# Residue replacements in a minibinder against a peptidase S9 protein

The target was the peptidase S9 prolyl oligopeptidase catalytic domain-containing protein from Pentapetalae.

Target sequence: MAMQECTAWFAASADTRYSVVVPIIGVQGFRWAIDHDKWQGRVDSIKPVFEEARIDLGKSAIDKEVVDKVWDRIAPGLASQFDSPYTIPIIVPRPLLILNGKEDPRCPLPGLEVPVSRAYKAYEEAHCLDNFKLIAQPGIGHQMTPLMVKEASDWIDRFLK

Starting binder: MKAKIALVVYDDPDGGRLYLVLRFDEAASDLRERIFEALKEVVEEFQDEDGFTLENDEKTNAIEISFSPKSADMILFRLFAAQRKVLDEQ

Co-folded model of the target and the binder:
């Protein structure tokens, strides 16, 4: 299902025994994507599910209403209480490194504005801003790169001591 | 000394697989082994059609799990529940 990364981040948010957290190419804004018609990158990966729902809803095309209904059915709360604006900031004060491609159509960077700004505020208020970082690699879509691997390894080596 | 776990999560952009990597600090090798055995029990309950890989790497002090996203929410629930049970015993 298209929500697997979000489920994993909720588990990390809820359990502080995961002391260092590194989501790679998975942090996104689901409500933002619906509201801005930027859901296509996630829909294309499991399109048959959305086509079935389109037919059930009597729609001539997959649109934001179809996407909203499918995500709500397969992952209740995905675009609300479990969405990144709510699940990412509560990781504070644990070291958090977010690694995304700047041009990732499955995780559009503008959809990270709210979760990242909320996290920044939370880490700043907890006096641990050095524990939070976002790298949106320029020119990179939905792919893991050698830079991301090195940044993740260095982050974990720094904080897992 | 308190054991620490780093969690890395990513999907394979080309293969349709989800990866979980658990990195353990040096003091946590016994915990890593216990978590590995609990995860192995979960993996053994699933059929081969989910395409599980499970690796316990002593050199990097890490466990890596991958699987197809076909039933990912149920699989993730089971994997994290198994880890939580071991962690609750600490």
């Amino acid at each position: 299902m298209a929500m697997q990364e979000c489920t994993a981040w909720f588990a990390a948010s809820a359990d502080t025994r995961y002391s260092v957290v590194v989501p790679i190419i998975g942090v996104q804004g689901f409500r933002w994507a619906i509201d801005h018609d930027k859901w296509q990158g996630r829909v294309d990966s499991i399109k048959p599910v959305f086509e079935e729902a389109r037919i059930d809803l009597g729609k001539s095309a997959i649109d934001k209403e179809v996407v909203d209904k499918v995500w709500d059915r397969i992952a209740p709360g995905l675009a609300s209480q479990f969405d990144s604006p709510y699940t990412i900031p509560i990781i504070v004060p644990r070291p958090l490194l977010i690694l995304n491609g700047k041009e990732d159509p499955r995780c559009p960077l503008p959809g990270l504005e709210v979760p990242v700004s909320r996290a920044y505020k939370a880490y700043e208020e907890a006096h641990c801003l050095d524990n939070f970082k976002l790298i949106a690699q320029p020119g990179i879509g939905h792919q893991m790169t050698p830079l991301m691997v090195k940044e993740a390894s260095d982050w974990i080596d720094r904080f897992l001591k | 000394m308190k054991a620490k776990i780093a969690l890395v999560v990513y999907d394979d952009p080309d293969g349709g697989r989800l990866y979980l990597v658990l990195r353990f600090d040096e003091a946590a090798s016994d915990l890593r082994e216990r978590i590995f055995e609990a995860l192995k029990e979960v993996v053994e309950e699933f059929q081969d059609e989910d395409g599980f890989t499970l690796e316990n790497d002593e050199k990097t002090n890490a466990i890596e799990i991958s699987f197809s996203p076909k039933s990912a929410d149920m699989i993730l629930f089971r994997l994290f529940a198994a880890q939580r049970k071991v962690l609750d015993e600490q």

All structures and outcomes here were computed, and none was measured by experiment.

## V8T and A72E

The candidate with V8T and A72E showed about the same predicted affinity as the starting design, which remained the template. On the binder's first strand, V8 had packed against target V22 and I24. Threonine, similarly branched but more polar, kept only I24. On the binder's second helix, A72E loosened a contact with target Q4.

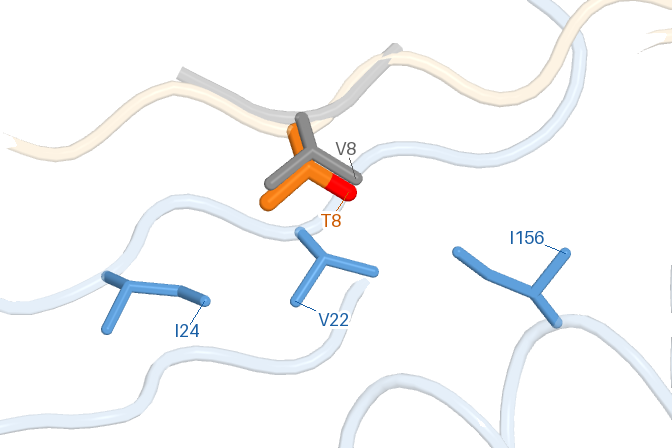
V8T near target V22, I24 and I156, with the old side chain gray, the new one orange and target residues blue. Only one of the repeated predictions is pictured each time, with dashes for its possible hydrogen bonds; some don't hold up in repeat predictions, and the text doesn't count them.

## I5A and Y10L

Judged against the template, I5A with Y10L gave much weaker predicted binding. Trimming the binder's first-strand I5 removed its packing on target Y18 and its backbone pairing with target V20. Binder L10 kept the tyrosine's contacts with target I24 and M144 and added I25 as the pose shifted. Frayed strand pairing was a plausible cause, though neither replacement was isolated.

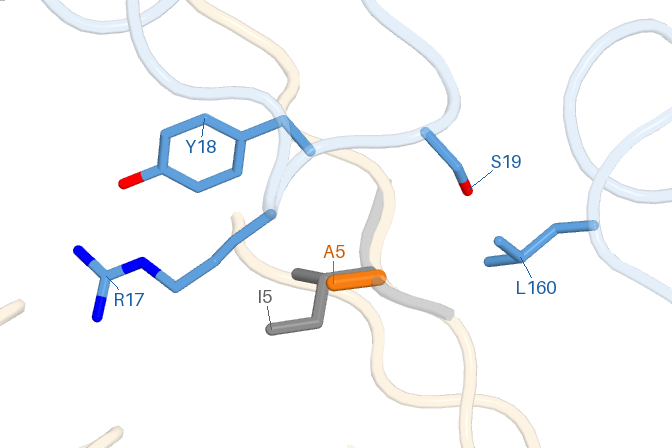
I5A beside target R17, Y18, S19 and L160.

## A6Y and R84I

After A6Y and R84I, predicted affinity fell far below the template's. Binder A6 had nestled among target V20, I156 and L160, while R84 on the second helix only grazed target D15 and R17. The candidate could not be placed reliably, so crowding by the tyrosine ring was only an inference.

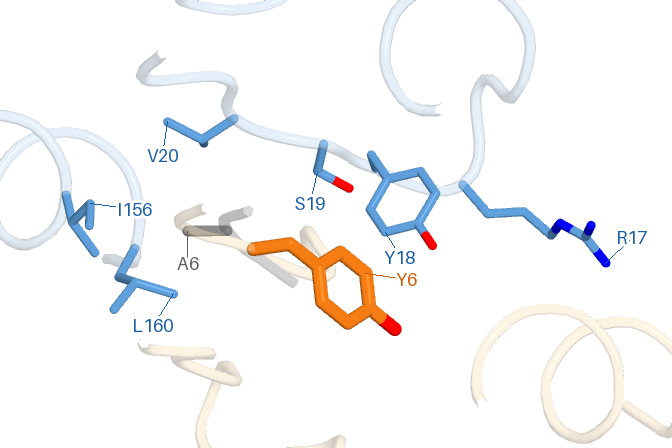
A6Y among target V20, I156, L160 and neighbors.

## P13Y and L76K

The P13Y and L76K candidate gained predicted affinity and became the template. In a shifted pose, binder loop position 13 left target H142 and Q143 for T7, F30 and L78, a largely hydrophobic patch suited to an aromatic ring. Binder K76 gave up the leucine's packing on target Q4 and T7, and binder Y10 gained a hydrogen bond to target H142. Either replacement could have driven the rearrangement.

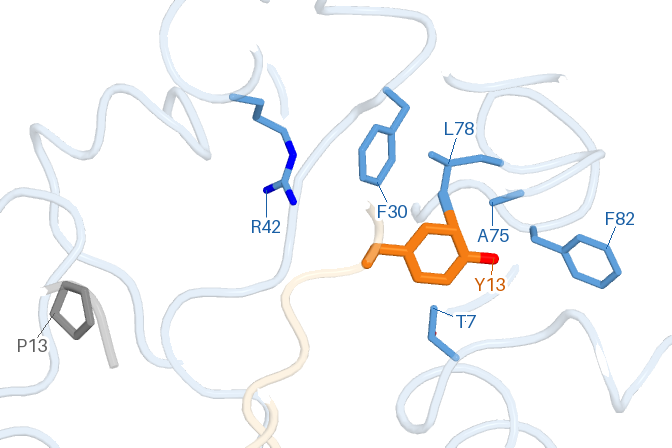
P13Y near target T7, F30 and L78, with the old binder laid onto the new pose.

## L87I

Compared with the new template, L87I sharply diminished predicted binding. Binder L87, late in the second helix, had rested against target R17, and with isoleucine no dependable complex emerged. Since the two side chains are the same size, shape probably mattered: isoleucine branches next to the backbone and suits helices less well.

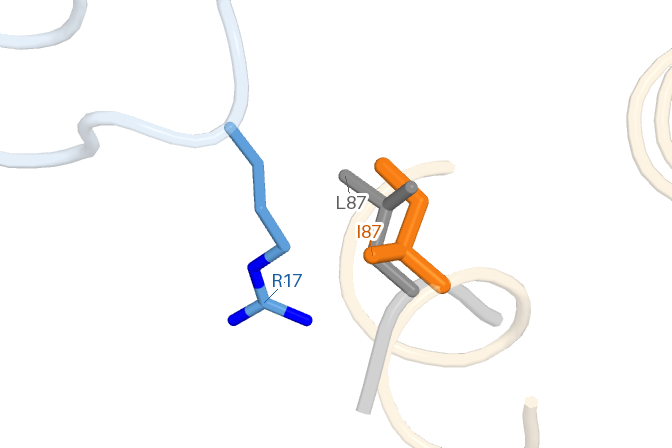
L87I beside target R17.

## A3E

With A3E, the binder stayed roughly level in predicted affinity, and the template was kept. Binder A3 had only brushed target R17, and glutamate found no lasting partner despite that opposite charge. This loop position seemed peripheral.

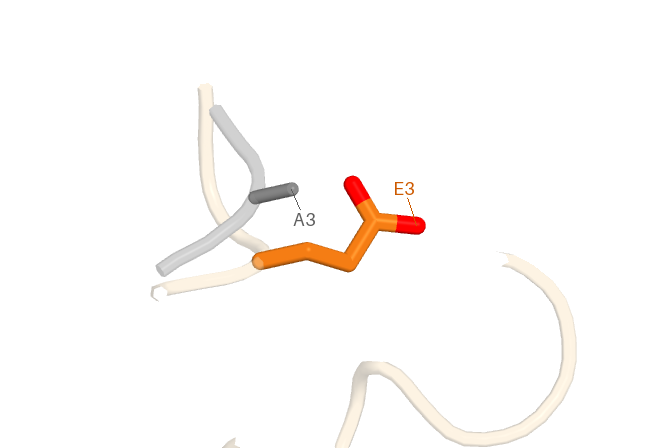
A3E, with no target residue close enough to be drawn.

## F24L and F80R

The F24L and F80R candidate showed a large loss of predicted affinity. Binder F24, on the second strand, had hardly reached target L160, but F80 on the second helix had covered target A8, A11 and Y18. No trustworthy pose resulted. Putting a charge on that nonpolar surface was a likely problem, although F24L could also have disturbed the fold.

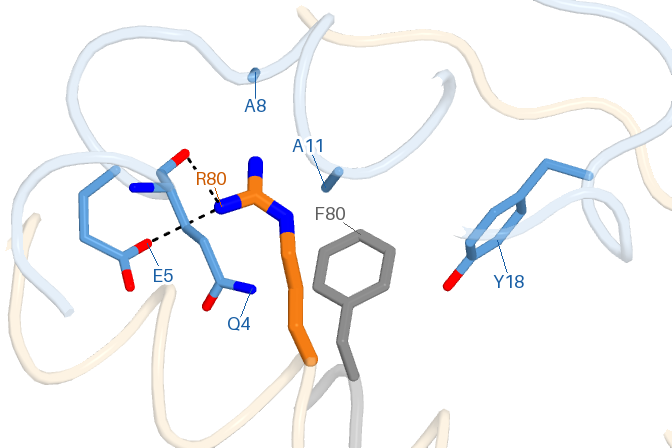
F80R with target Q4, E5, A8, A11 and Y18.

## A6L and Y10W

Relative to the template, A6L with Y10W greatly weakened modelled binding. The pose moved, and binder L6 lost the alanine's packing on target V20, I156 and L160. Binder W10 merely skimmed target I25, Q143 and M144, without the tyrosine's hydrogen bond to target H142. The added bulk may have held the first strand away from the target.

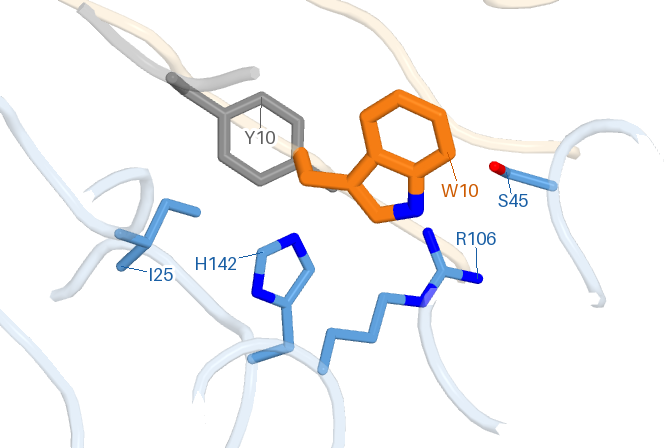
Y10W near target I25, S45, R106 and H142, with the old binder laid onto the new pose.

## Y19N and L87I

After Y19N and L87I, expected affinity was far below the template's. Binder Y19, on the second strand, had contacted target M144, and binder L87 had contacted target R17. The new placement was too uncertain to interpret. Because L87I alone had already caused a large loss, this said little about Y19N.

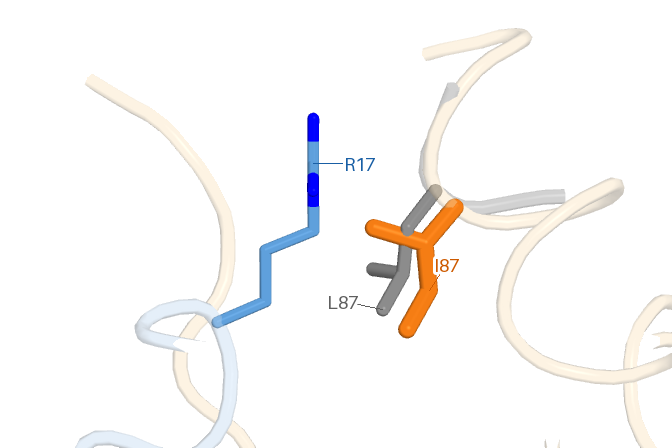
L87I next to target R17.

## L18R and R84F

The candidate carrying L18R and R84F lost heavily in predicted affinity. Binder position 18, on the second strand, lost its faint contact with target A8. Binder F84 did settle against target Y18, but the pose shifted and binder Y10 let go of target I25 and H142. The new aromatic contact apparently could not offset disruption elsewhere.

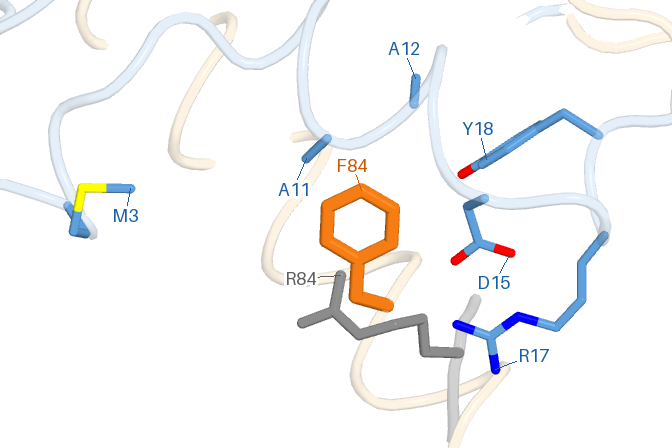
R84F near target D15, R17 and Y18.

## D11V

Judged against the template, D11V greatly reduced predicted binding. Binder D11, on the first strand, had lain against target T7 and A8 and hydrogen bonded to the backbone of target A8 and W9. Valine's side chain cannot make such bonds, and it met target E5 in a shifted pose. The aspartate had probably anchored this arrangement.

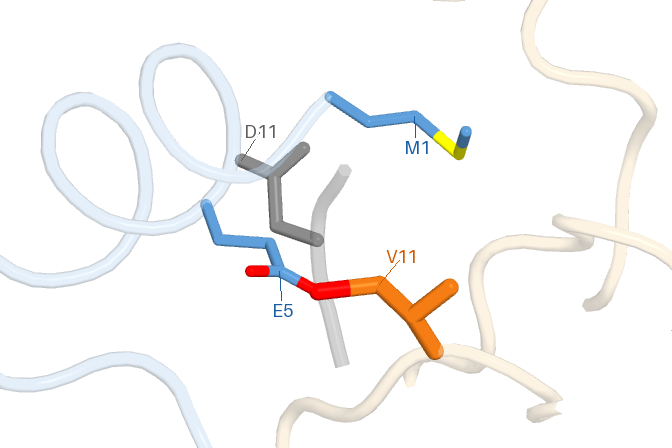
D11V near target M1 and E5, with the old binder laid onto the new pose.

## Y13F and D73E

Following Y13F and D73E, predicted affinity was about on par with the template, and neither was carried forward. Binder F13 kept target T7, F30 and L78 and added W9, suggesting that the tyrosine's hydroxyl was dispensable in this pose. Binder position 73 traded a marginal contact with target I74 for one with C6.

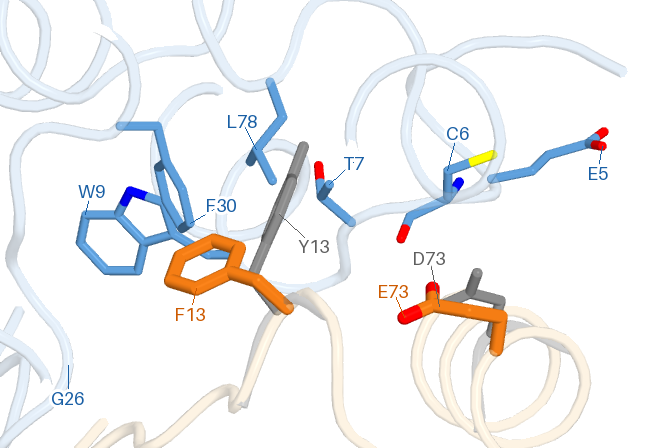
Y13F and D73E with target C6, T7, W9, F30 and L78.

## V9I

The V9I candidate showed a gain in predicted affinity and became the template. Binder I9 preserved the backbone pairing with target V22 and I24 and the packing on target W9, though not P23. Nearby, binder Y10 reached target M144, binder D11 reached target W9, and binder Y13 hydrogen bonded to the backbone of target G26. The extra carbon may have improved the seating while retaining the branching that strands favor.

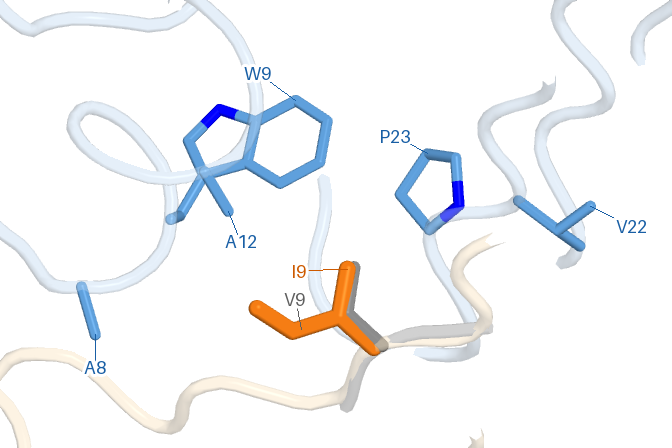
V9I among target A8, W9, A12, V22 and P23.

## F77S and R84P

Set against that template, F77S with R84P gave much poorer computed binding. Binder F77 had leaned on target M3, and afterward neither helix position held a stable contact. The pose shifted, and binder Y10 lost its hydrogen bond to target H142. Both lost hydrophobic surface and a proline-distorted helix were plausible causes.

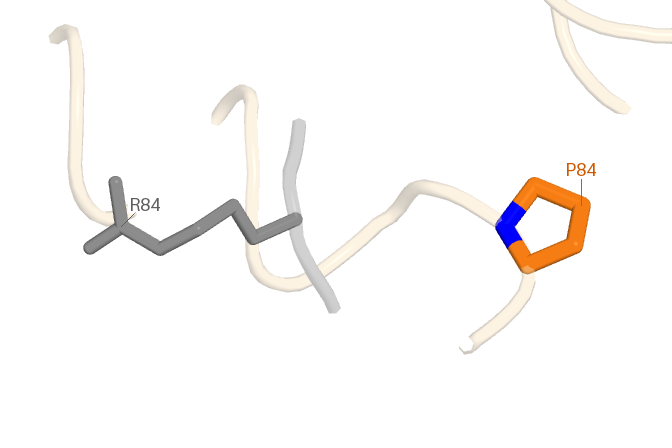
R84P, with the old binder laid onto the new pose and no target residue close enough to be drawn.

## D12Q and D57T

After D12Q and D57T, the binder had lower predicted affinity than the template. Binder position 12, at the end of the first strand, lost its backbone hydrogen bond to target R42, and its neighbors D11 and Y13 lost bonds to target A8 and G26, respectively. Binder position 57 had no persistent target contact either way, making D12Q the likelier but unproven cause.

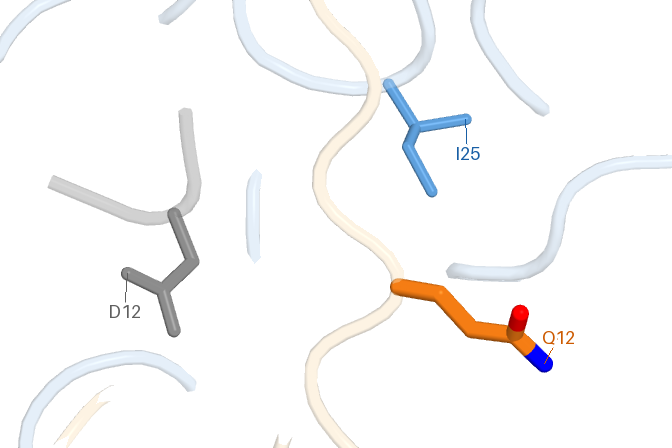
D12Q near target I25, with the old binder laid onto the new pose.

## Y10A and D25N

The Y10A and D25N candidate rose in predicted affinity and became the template. Binder A10 kept target I24 and M144 but gave up I25, G26 and H142. In the shifted pose, binder D11 exchanged its bonds to target A8 and W9 for bonds from its own backbone to target I24 and H142. Binder loop residue N25 touched target K161 as well as L160. Removing the ring may have let the strand pairing extend, though D25N could also have contributed.

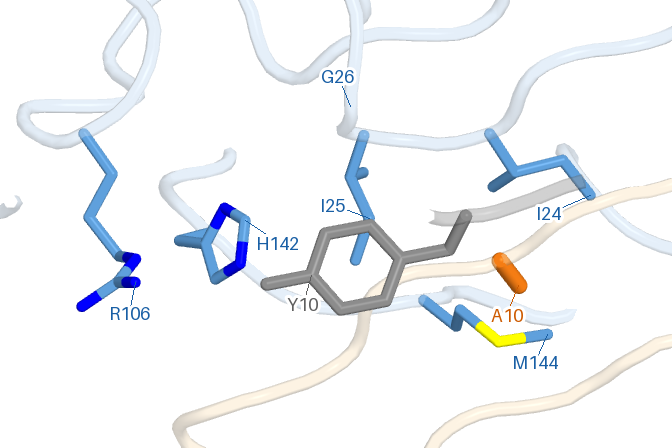
Y10A with target I24, I25, H142 and M144.

## Y13R and L87T

Compared with the updated template, Y13R with L87T severely weakened predicted binding. Binder Y13 had by then been hydrogen bonding to target E5 and lying against target R106. Arginine met target H142 instead, perhaps repelled by R106. Binder T87 still touched target R17 but lost its backbone hydrogen bond there. Threonine branches like isoleucine, so either replacement could have hurt.

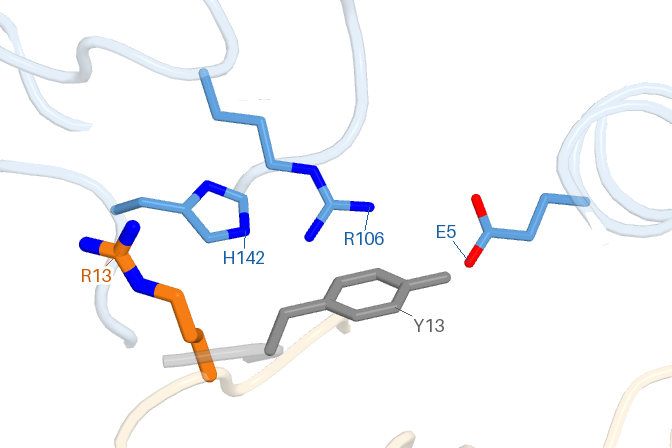
Y13R near target E5, R106 and H142.

## R84P

With R84P alone, predicted affinity dropped far below the template's. Binder position 84 only grazed target R17 before and after, so its own contacts did not explain the loss. Farther away, binder K4, D12 and D14 lost target S19, I25 and H142, respectively. Proline lacks the backbone hydrogen a helix needs, and the resulting strain may have spread.

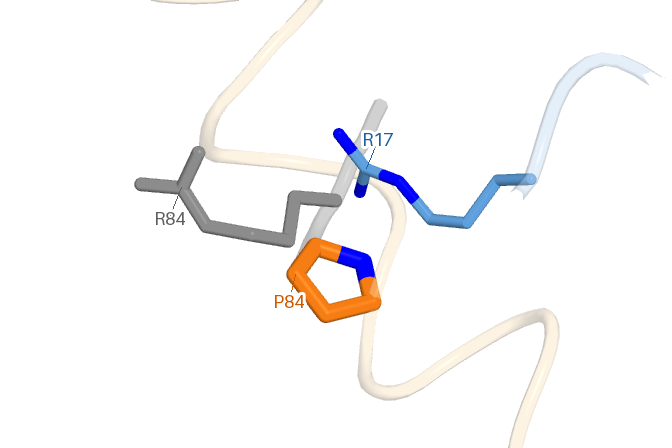
R84P beside target R17, with the old binder laid onto the new pose.

## The resulting design

The best design carried V9I, Y10A, P13Y, D25N and L76K, and was predicted to bind far better than the start, with a confidently modelled interface.

Final binder: MKAKIALVIADDYDGGRLYLVLRFNEAASDLRERIFEALKEVVEEFQDEDGFTLENDEKTNAIEISFSPKSADMIKFRLFAAQRKVLDEQ

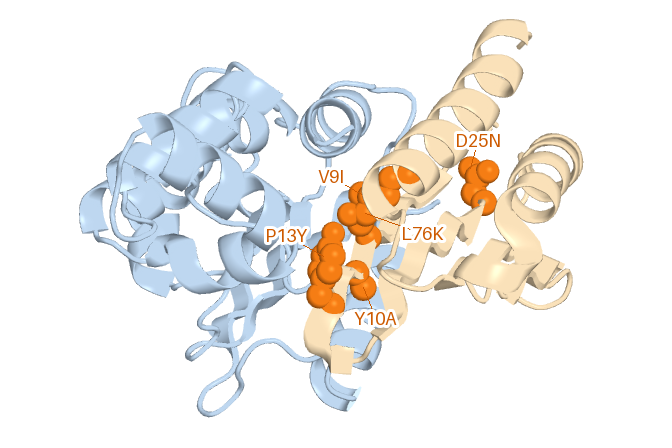
The whole final complex, with the target pale blue, the binder pale orange and side chains that differ from the start as orange spheres.

## What this target wanted from a binder

The predictions favored a first strand whose backbone, at binder positions 5, 7, 9 and 11, paired with target S19, V20, V22 and I24. Hydrophobic side chains supported it, with binder I5 and L7 on target Y18 and binder I9 on target W9. The favored design had alanine at binder positions 6 and 10, although both were only changed alongside other positions. It also kept aspartates at 11 and 12 and had an aromatic ring at 13, whose partners depended on the pose.

On the second helix, the models favored aromatic F80 against target A12 and Y18, and L87 against target R17. Binder Q83 hydrogen bonded to target Y18, and binder R23 and D88 formed salt bridges with target D157 and R17, respectively, but these positions were never varied.

The clearest things to avoid in the binder, each predicted to be costly alone, were valine at 11, proline at 84 and isoleucine at 87. Paired replacements also argued, less firmly, against trimming position 5, enlarging position 6, or putting arginine at 13 or 80.